Nanobody substitutions against a thiamine-binding protein domain

The target is a thiamine-binding protein domain-containing protein, with this sequence: MVLLEFSMSPLGKSESVGKYVARSLDIVDKSGVAYRLNPMGTVLEGEWHDVMAVVEQCYARMKKDCNRISCSIKIDYRKGHSGRLSSKVQSVERRLKRSVRT

The starting nanobody, numbered sequentially like the target, is: QVQLVESGGGLVQAGGSLRLSCAASGFTSSITRTRWYRQAPGKEREWVAAIGLESGYTYYADSVKGRFTISRDNAKNTVYLQMNSLKPEDTAVYYCNVLERIEPGDYESYWGQGTQVTVSA

The predicted pose of the binder on its target:
């Protein structure tokens, strides 16, 4: 199981990239891979091949009508760990001694 | 109530073909993805292939790419794994796994019982 955060957007669009980001989020939601949205990107939790396939699907769709794409990917792997979308937030909350809105 | 039934396994000579089926029933929410795994004796279960059921997007483990084809029949709630050019190394119990959407961002996985594939030299 891996935790993957990615942010994918077209470059060279003069106004809102929102429609392109919304299309990617629709792909993510329909994928069957656990996810959480945040202001800077999308976090997936799943097996390597599944999370990478989601990223590839988003790229393939965006490539059809966008000439330039920027994508940042960060991967966190810990052997034998799952449910880390929740446990990372809980770890921060314990250290802050208060709840964090997600 | 939820049921996954694999079928199509058996004994085949090297170079031969088999088609596995995974029929799903009893789900109350959308099935979004079907995956095939296999487990040989004494080895860890390994991923083989997957298909997104809305998009039709397919992806494969390197060891089977070009030989195996995953496909779907959404009207029958059935996913197929066409296995061509089979090798003795493909011998394993093959498992179907489905992902059901419980809510946005949260999915449940379900496993079939498995079907034996044996490839003789």
């Amino acid at each position: 199981m891996v935790l993957l955060e990615f942010s994918m957007s077209p470059l060279g669009k003069s106004e809102s990239v929102g429609k392109y980001v919304a299309r990617s989020l629709d792909i993510v939601d329909k994928s069957g891979v656990a996810y959480r949205l945040n202001p800077m990107g999308t976090v997936l939790e799943g097996e390597w091949h599944d999370v990478m396939a989601v990223v590839e699907q988003c790229y393939a769709r965006m490539k059809k009508d966008c000439n330039r794409i920027s994508c940042s990917i960060k991967i966190d792997y810990r052997k034998g760990h799952s449910g880390r979308l929740s446990s990372k937030v809980q770890s921060v909350e314990r250290r802050l001694k208060r709840s964090v809105r997600t | 109530q939820v049921q996954l039934v694999e079928s199509g396994g058996g004994l085949v000579q090297a170079g031969g073909s088999l088609r596995l089926s995974c029929a799903a029933s009893g789900f109350t929410s959308s099935i979004t993805r079907t995956r095939w795994y296999r487990q040989a004796p004494g080895k860890e279960r390994e991923w083989v292939a997957a298909i997104g059921l809305e998009s039709g997007y397919t992806y494969y483990a390197d060891s089977v790419k070009g030989r195996f084809t995953i496909s779907r029949d959404n009207a029958k709630n059935t996913v197929y794994l066409q296995m061509n050019s089979l090798k003795p190394e493909d011998t394993a119990v093959y498992y179907c796994n489905v992902l059901e959407r419980i809510e946005p961002g949260d999915y449940e996985s379900y496993w079939g019982q498995g079907t034996q594939v044996t490839v003789s030299a």

All structures and outcomes here are computed predictions, not experimental measurements.

1. Flag on R33Y/Y57L/R101K: a possible large affinity loss, by prediction. In the starting binder, R33 in CDR1 and R101 in CDR3 hydrogen-bond to the target backbone at S31 and D29, respectively, while Y57 in CDR2 lies against the target's A53 and Q57. The candidate does not dock reliably, so I cannot say which substitution does the damage.

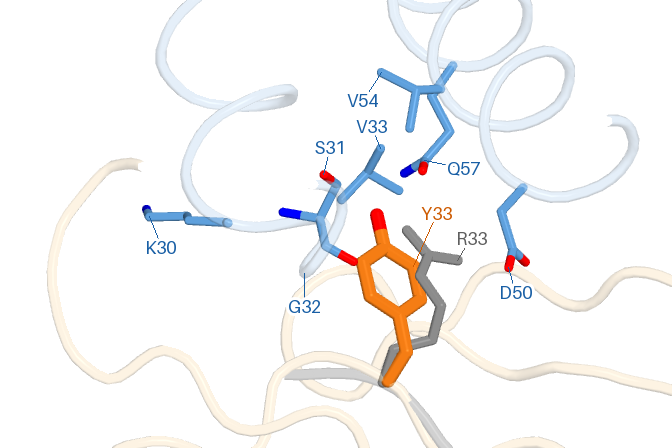
R33Y overlaid on the parent pose near target S31, V33 and D50, with the old side chain gray, the new one orange and target residues blue. In every panel, a dashed line is a polar contact in that particular model; the discussion ignores those that don't recur across predictions.

2. The T32I/Y57S/D106Y variant's predicted affinity probably sinks far below that of the parent sequence. Binder T32 only grazes the target, but the other substitutions remove the ring at 57 and the acid that pairs with target R36. Either loss could matter, and no dependable complex emerges to separate them.

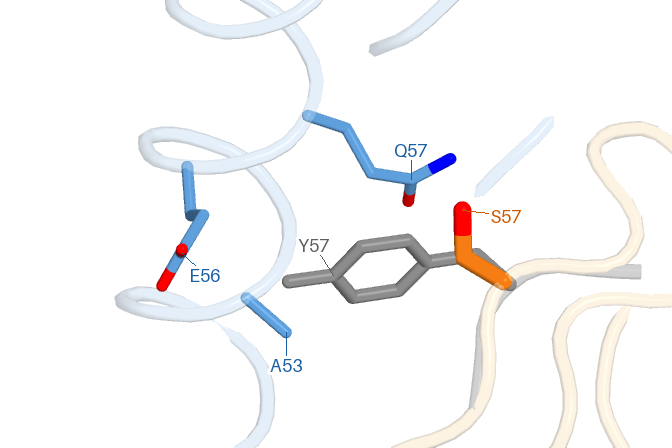
Y57S overlaid on the parent pose beside target A53, E56 and Q57.

3. Grafting T32Y/Y59W/P104L onto the parent sequence greatly loosens its modelled grip on the target. Binder T32 and P104 are peripheral, whereas Y59 in CDR2 rests on the target's helical H49, D50 and A53 and hydrogen-bonds to D50. Tryptophan is bulkier and lacks that hydroxyl, which makes it a suspect, though the candidate's placement is too uncertain to tell.

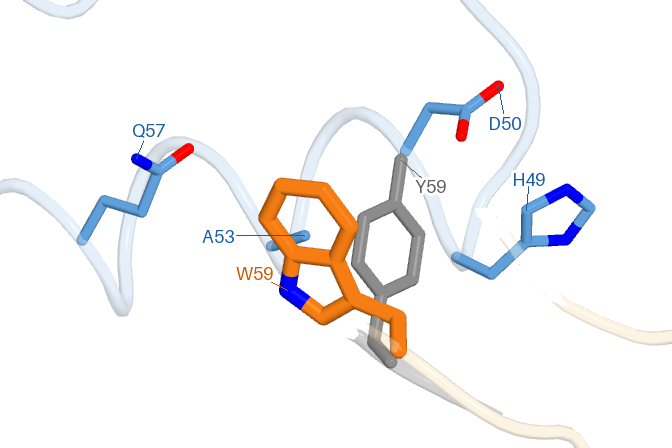
Y59W overlaid on the parent pose beside target H49, D50 and A53.

4. Here's my read on R33I/G52F/P104R: probably a gain in predicted affinity. Where G52 in CDR2 made no lasting contact, phenylalanine now covers target S31, V33, A53 and V54, a largely nonpolar patch that suits a ring. In CDR3, R104 turns a glancing contact with target D29 into a salt bridge. I33 gives up the arginine's hydrogen bond, and binder Y37 and Y107 lose theirs to target E47 and D29. The new contacts apparently outweigh these losses, though I cannot divide the credit. This candidate becomes the parent sequence.

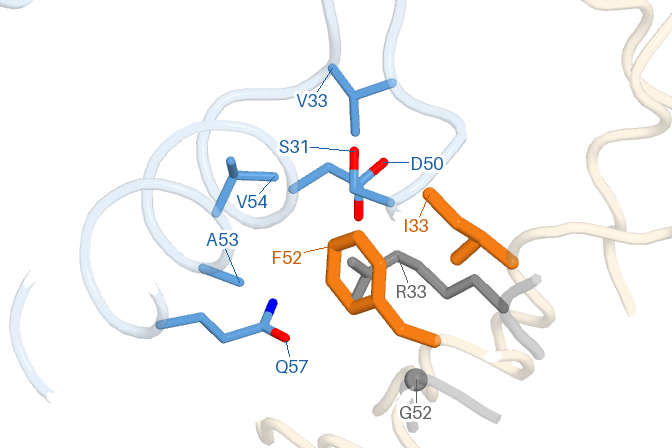
R33I and G52F with target S31, V33, D50, A53 and V54.

5. Flag on F52L/L99Y/Y107D: a possible steep drop in computed affinity. Leucine keeps only target S31 of the phenylalanine's partners, and Y99 finds nothing to hold. D107 trades packing on target A34 for a place near target E45, where like charges should repel. The binder also shifts, and its R104 loses the salt bridge, so there are several plausible causes.

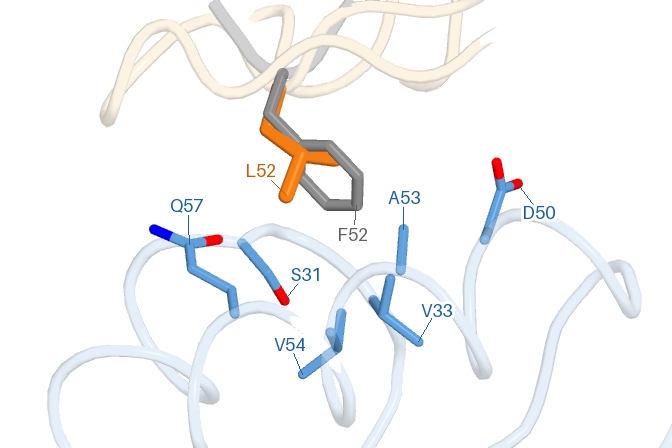
F52L with target S31, V33, A53 and V54.

6. The F52N variant's predicted affinity probably falls far below that of the parent sequence. No credible docking remains, and this time a single substitution is responsible. I infer that the patch around target V33, A53 and V54 rewards the ring and is a poor home for an amide, whose hydrogen-bonding groups need partners when buried.

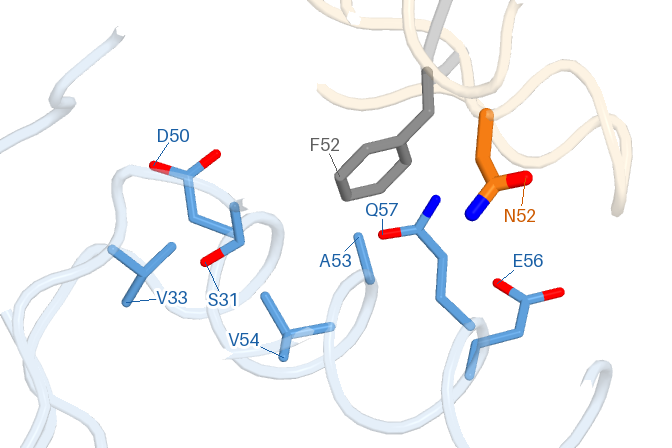
F52N with target S31, V33, A53 and V54.

7. Grafting I33V/Y107F onto the parent sequence weakens its modelled hold. Valine, like isoleucine, only brushes the target, and F107 actually extends the tyrosine's packing from target A34 to G32 and V33. The salt bridge from binder R104 to target D29 disappears, but the local contacts do not otherwise explain the decline.

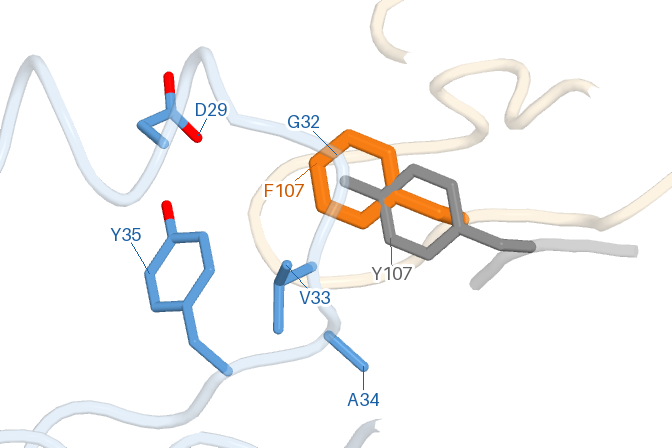
Y107F beside target G32, V33 and A34.

8. My read on F52T/S55N/D106S is a probable loss in predicted affinity. Threonine reaches only target S31, N55 loses the serine's hydrogen bond to target Q57, and binder position 106 has no stable partner before or after. The binder moves, gaining hydrogen bonds from its T32 and Y37 to target G32 and E47, but loosening the hold of its Y57 and Y59 on the helix. The new polar contacts seem not to compensate.

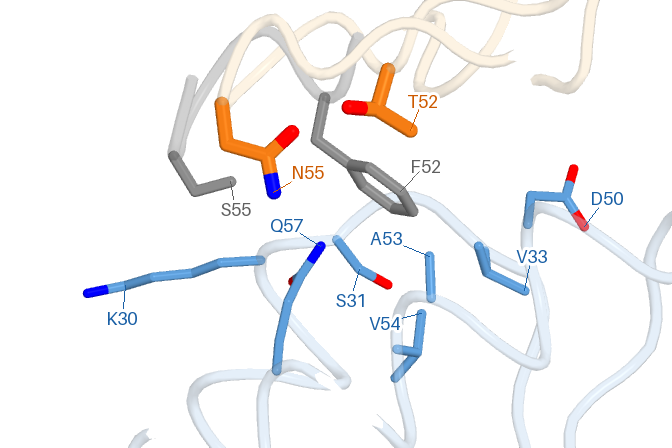
F52T and S55N with target K30, S31, V54 and Q57.

9. Flag on Y57G/R104N: a possible large loss of modelled affinity. Glycine abandons the tyrosine's packing on target A53, E56 and Q57, and the short, neutral asparagine no longer engages target D29. The binder settles differently, with its I33 and F52 against target D50 and its Y59 bonding to Q57 instead of D50. Stripping contacts from two loops at once is probably more than that rearrangement can repair.

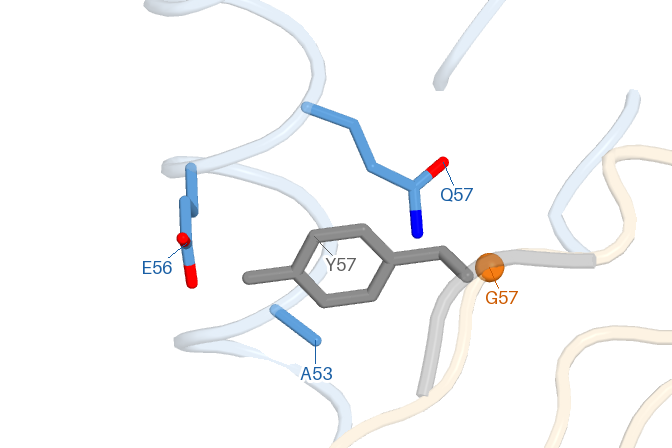
Y57G beside target A53, E56 and Q57.

10. The I33L/Y57M/D106E variant's computed affinity probably sinks below that of the parent sequence. L33 gains packing on target D50, and the longer acid at 106 reaches target R36. However, methionine keeps only Q57 of the tyrosine's partners, and binder Y59 loses target H49 and D50. I suspect the weakened CDR2 face costs more than the additions return.

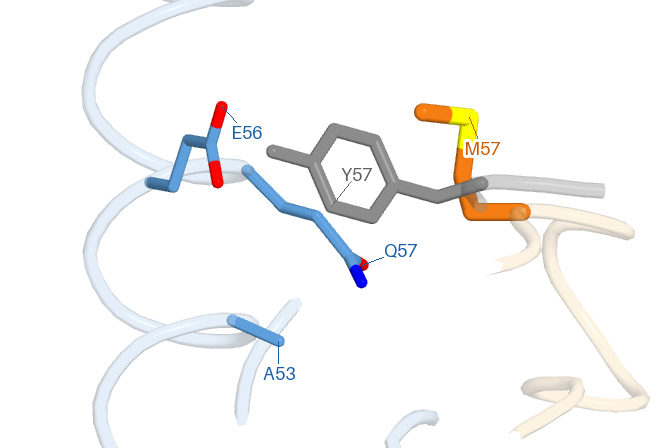
Y57M beside target A53, E56 and Q57.

11. Grafting E103M onto the parent sequence leaves its predicted grip essentially unchanged. Neither glutamate nor methionine at this CDR3 position makes a persistent target contact, which is probably why the charge is dispensable. Binder I33 picks up packing on target D50 without evident benefit, and the substitution is not kept.

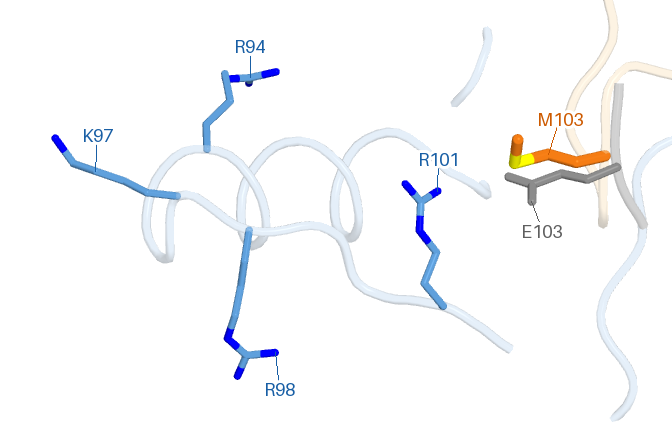
E103M with target R94, K97, R98 and R101.

12. Here's my read on F52Y/Y57S/E103W: probably a large loss in predicted affinity. The candidate has no trustworthy bound arrangement. Tyrosine would bring a hydroxyl to the largely nonpolar patch under binder position 52, serine removes the ring at 57, and tryptophan adds bulk where there was no contact. With all three together, I cannot single out the hydroxyl.

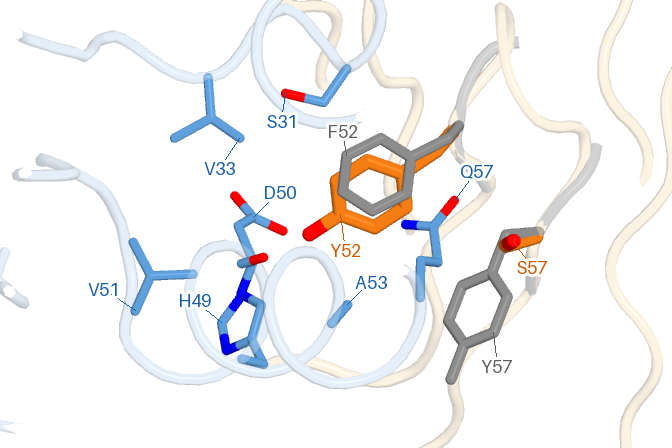
F52Y and Y57S overlaid on the parent pose near target S31, V33, A53 and Q57.

13. Flag on Y57P/Y59E: a possible severe loss of computed affinity. Both CDR2 tyrosines that lie along the target helix are gone, and the binder finds no convincing position. Proline may distort its backbone, while glutamate would put a negative charge where Y59 hydrogen-bonded to the acidic target D50.

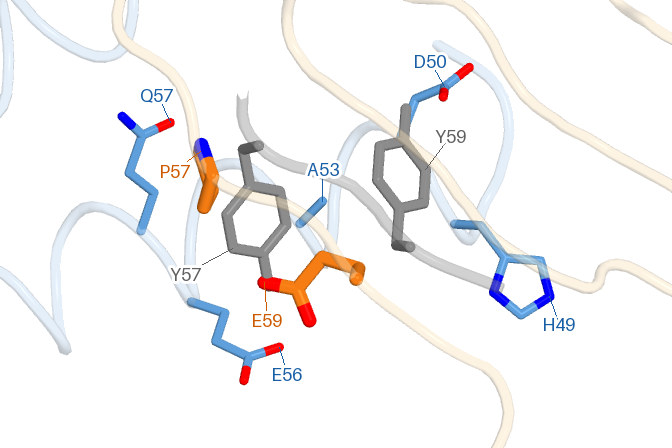
Y57P and Y59E with target H49, D50, A53, E56 and Q57.

14. The I33Y/R104K variant's predicted affinity probably drops below that of the parent sequence. Y33 packs against target D50 and hydrogen-bonds to it, and binder E54 gains a salt bridge to target K30. Yet lysine merely skims target D29 and Y35, and binder Y57 loses target A53. Keeping the positive charge at 104 does not reproduce arginine's contacts here, perhaps because lysine lacks its broad, flat guanidinium group.

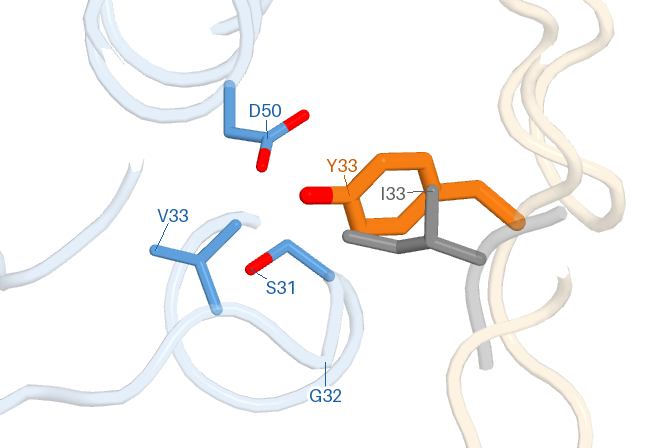
I33Y with target S31, V33 and D50.

15. Grafting R101Y/R104Y/Y107F onto the parent sequence sharply loosens its modelled grip. Binder R101 lightly contacts target D29, R104 forms a salt bridge with it, and Y107 rests on target A34. The candidate cannot be placed with confidence, plausibly because both positive charges near that aspartate are removed together.

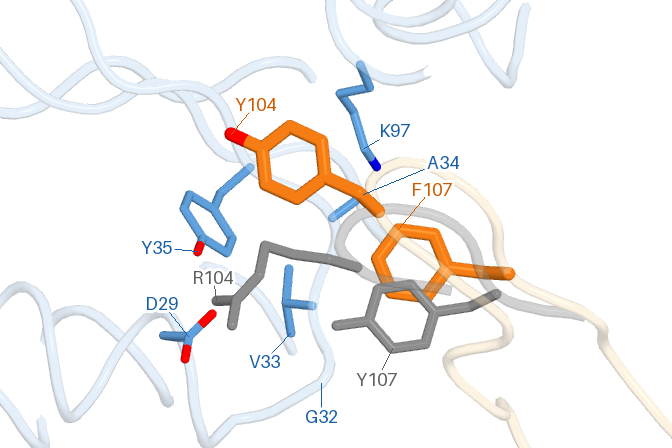
R104Y and Y107F overlaid on the parent pose near target D29, A34 and Y35.

16. My read on G105E is a probable gain in predicted affinity. This CDR3 glycine only grazed target A34, whereas glutamate packs against target R36 and L85 and forms a salt bridge with R36. Binder T32, I33 and R101 also gain contacts on the target's G32–V33 loop. Binder S55 loses its hydrogen bond, Y57 its contact with target A53, and R104 its salt bridge, so that ion pair is evidently not indispensable. The substitution stands alone and earns the credit, probably through reach and charge complementarity. It is carried into the parent sequence.

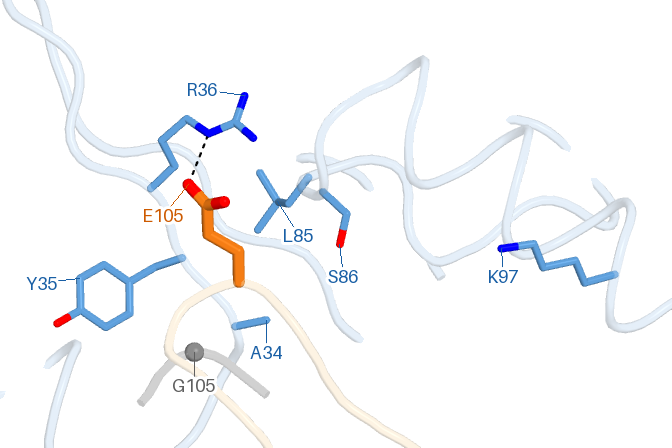
G105E with target A34, R36 and L85.

17. Flag on Y57W/Y107T: a possible affinity gain, as modelled. Binder Y57 had been left packing only on target Q57, and the larger indole spans E56, Q57 and A60. Threonine keeps target A34 but surrenders the tyrosine's contacts with M1, E45 and G83, hydrogen bonds included, and binder T32 and I33 lose some of their recent gains. Broader coverage of the helix is the likelier benefit, though neither substitution is tried alone. Both enter the parent sequence.

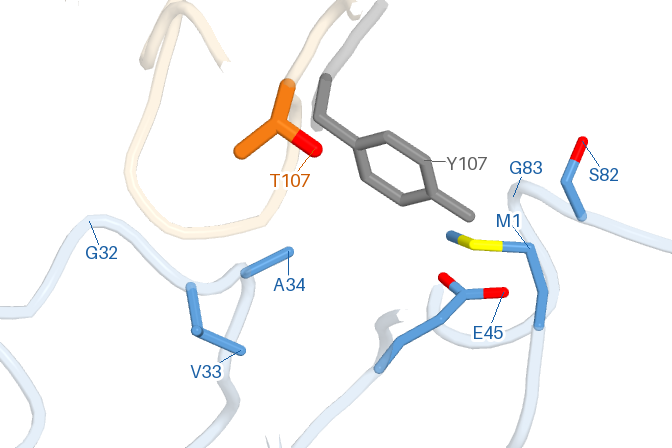
Y107T with target M1, A34, E45 and G83.

18. The R101I variant's predicted affinity probably sinks far below that of the parent sequence. By now binder R101 forms a salt bridge with target D29, hydrogen-bonds to the backbone of D29 and V33, and packs on G32. Isoleucine can supply none of those polar interactions, and reliable docking is lost. I infer that this arginine anchors CDR3, consistent with the poor showing of the candidates carrying lysine or tyrosine here.

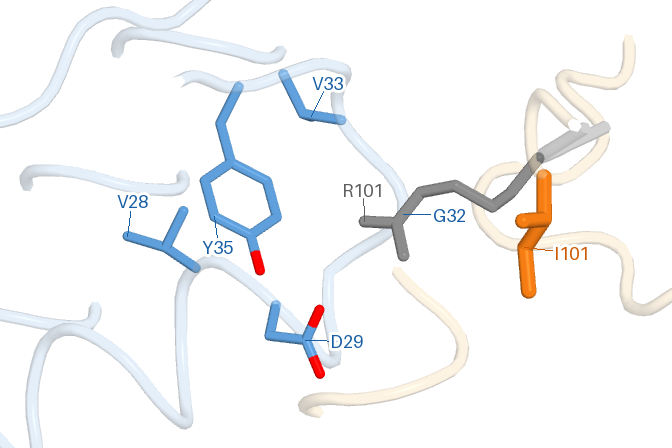
R101I overlaid on the parent pose near target D29, G32 and V33.

The best design overall is candidate 17, carrying R33I/G52F/Y57W/P104R/G105E/Y107T. Its predicted affinity is far better than the starting binder's, and its interface is modelled with confidence.

Its sequence is: QVQLVESGGGLVQAGGSLRLSCAASGFTSSITITRWYRQAPGKEREWVAAIFLESGWTYYADSVKGRFTISRDNAKNTVYLQMNSLKPEDTAVYYCNVLERIEREDTESYWGQGTQVTVSA

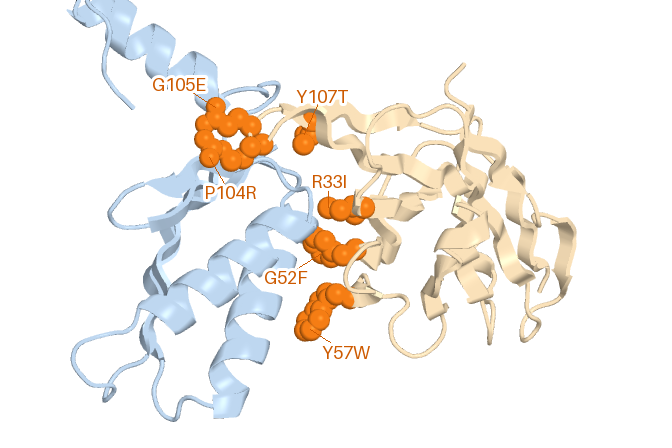
The final complex, with the target pale blue, the binder pale orange and side chains that differ from the start as orange spheres.

The predictions favor an aromatic CDR2 face against the target's helices. That means phenylalanine at binder position 52 over target S31, A53 and V54, a large ring at 57, with tryptophan reaching target A60, and tyrosine at 59 to hydrogen-bond to target D50. Binder R35 pairs with D50 too, while W47 and E54 rest on target H49 and K30, though these three are never varied.

In CDR3 they favor arginine at 101 for target D29 and the nearby backbone, and glutamate at 105 for target R36. These two positions and 52 have the clearest support, from single substitutions. Arginine is also preferred at 104, although it ends up packing on target Y35 and bonding to it backbone to backbone. Modest side chains suffice at 33 and 107, and position 103 accepts methionine without predicted benefit.

The predictions argue against smaller or polar replacements for binder F52, losing the ring at 57, replacing Y59 or the CDR3 arginines, and placing acids beside target D50 or E45. Apart from F52N and R101I, those warnings rest on combined substitutions. Extra hydrogen bonds and salt bridges do not rescue the candidates that weaken the aromatic face.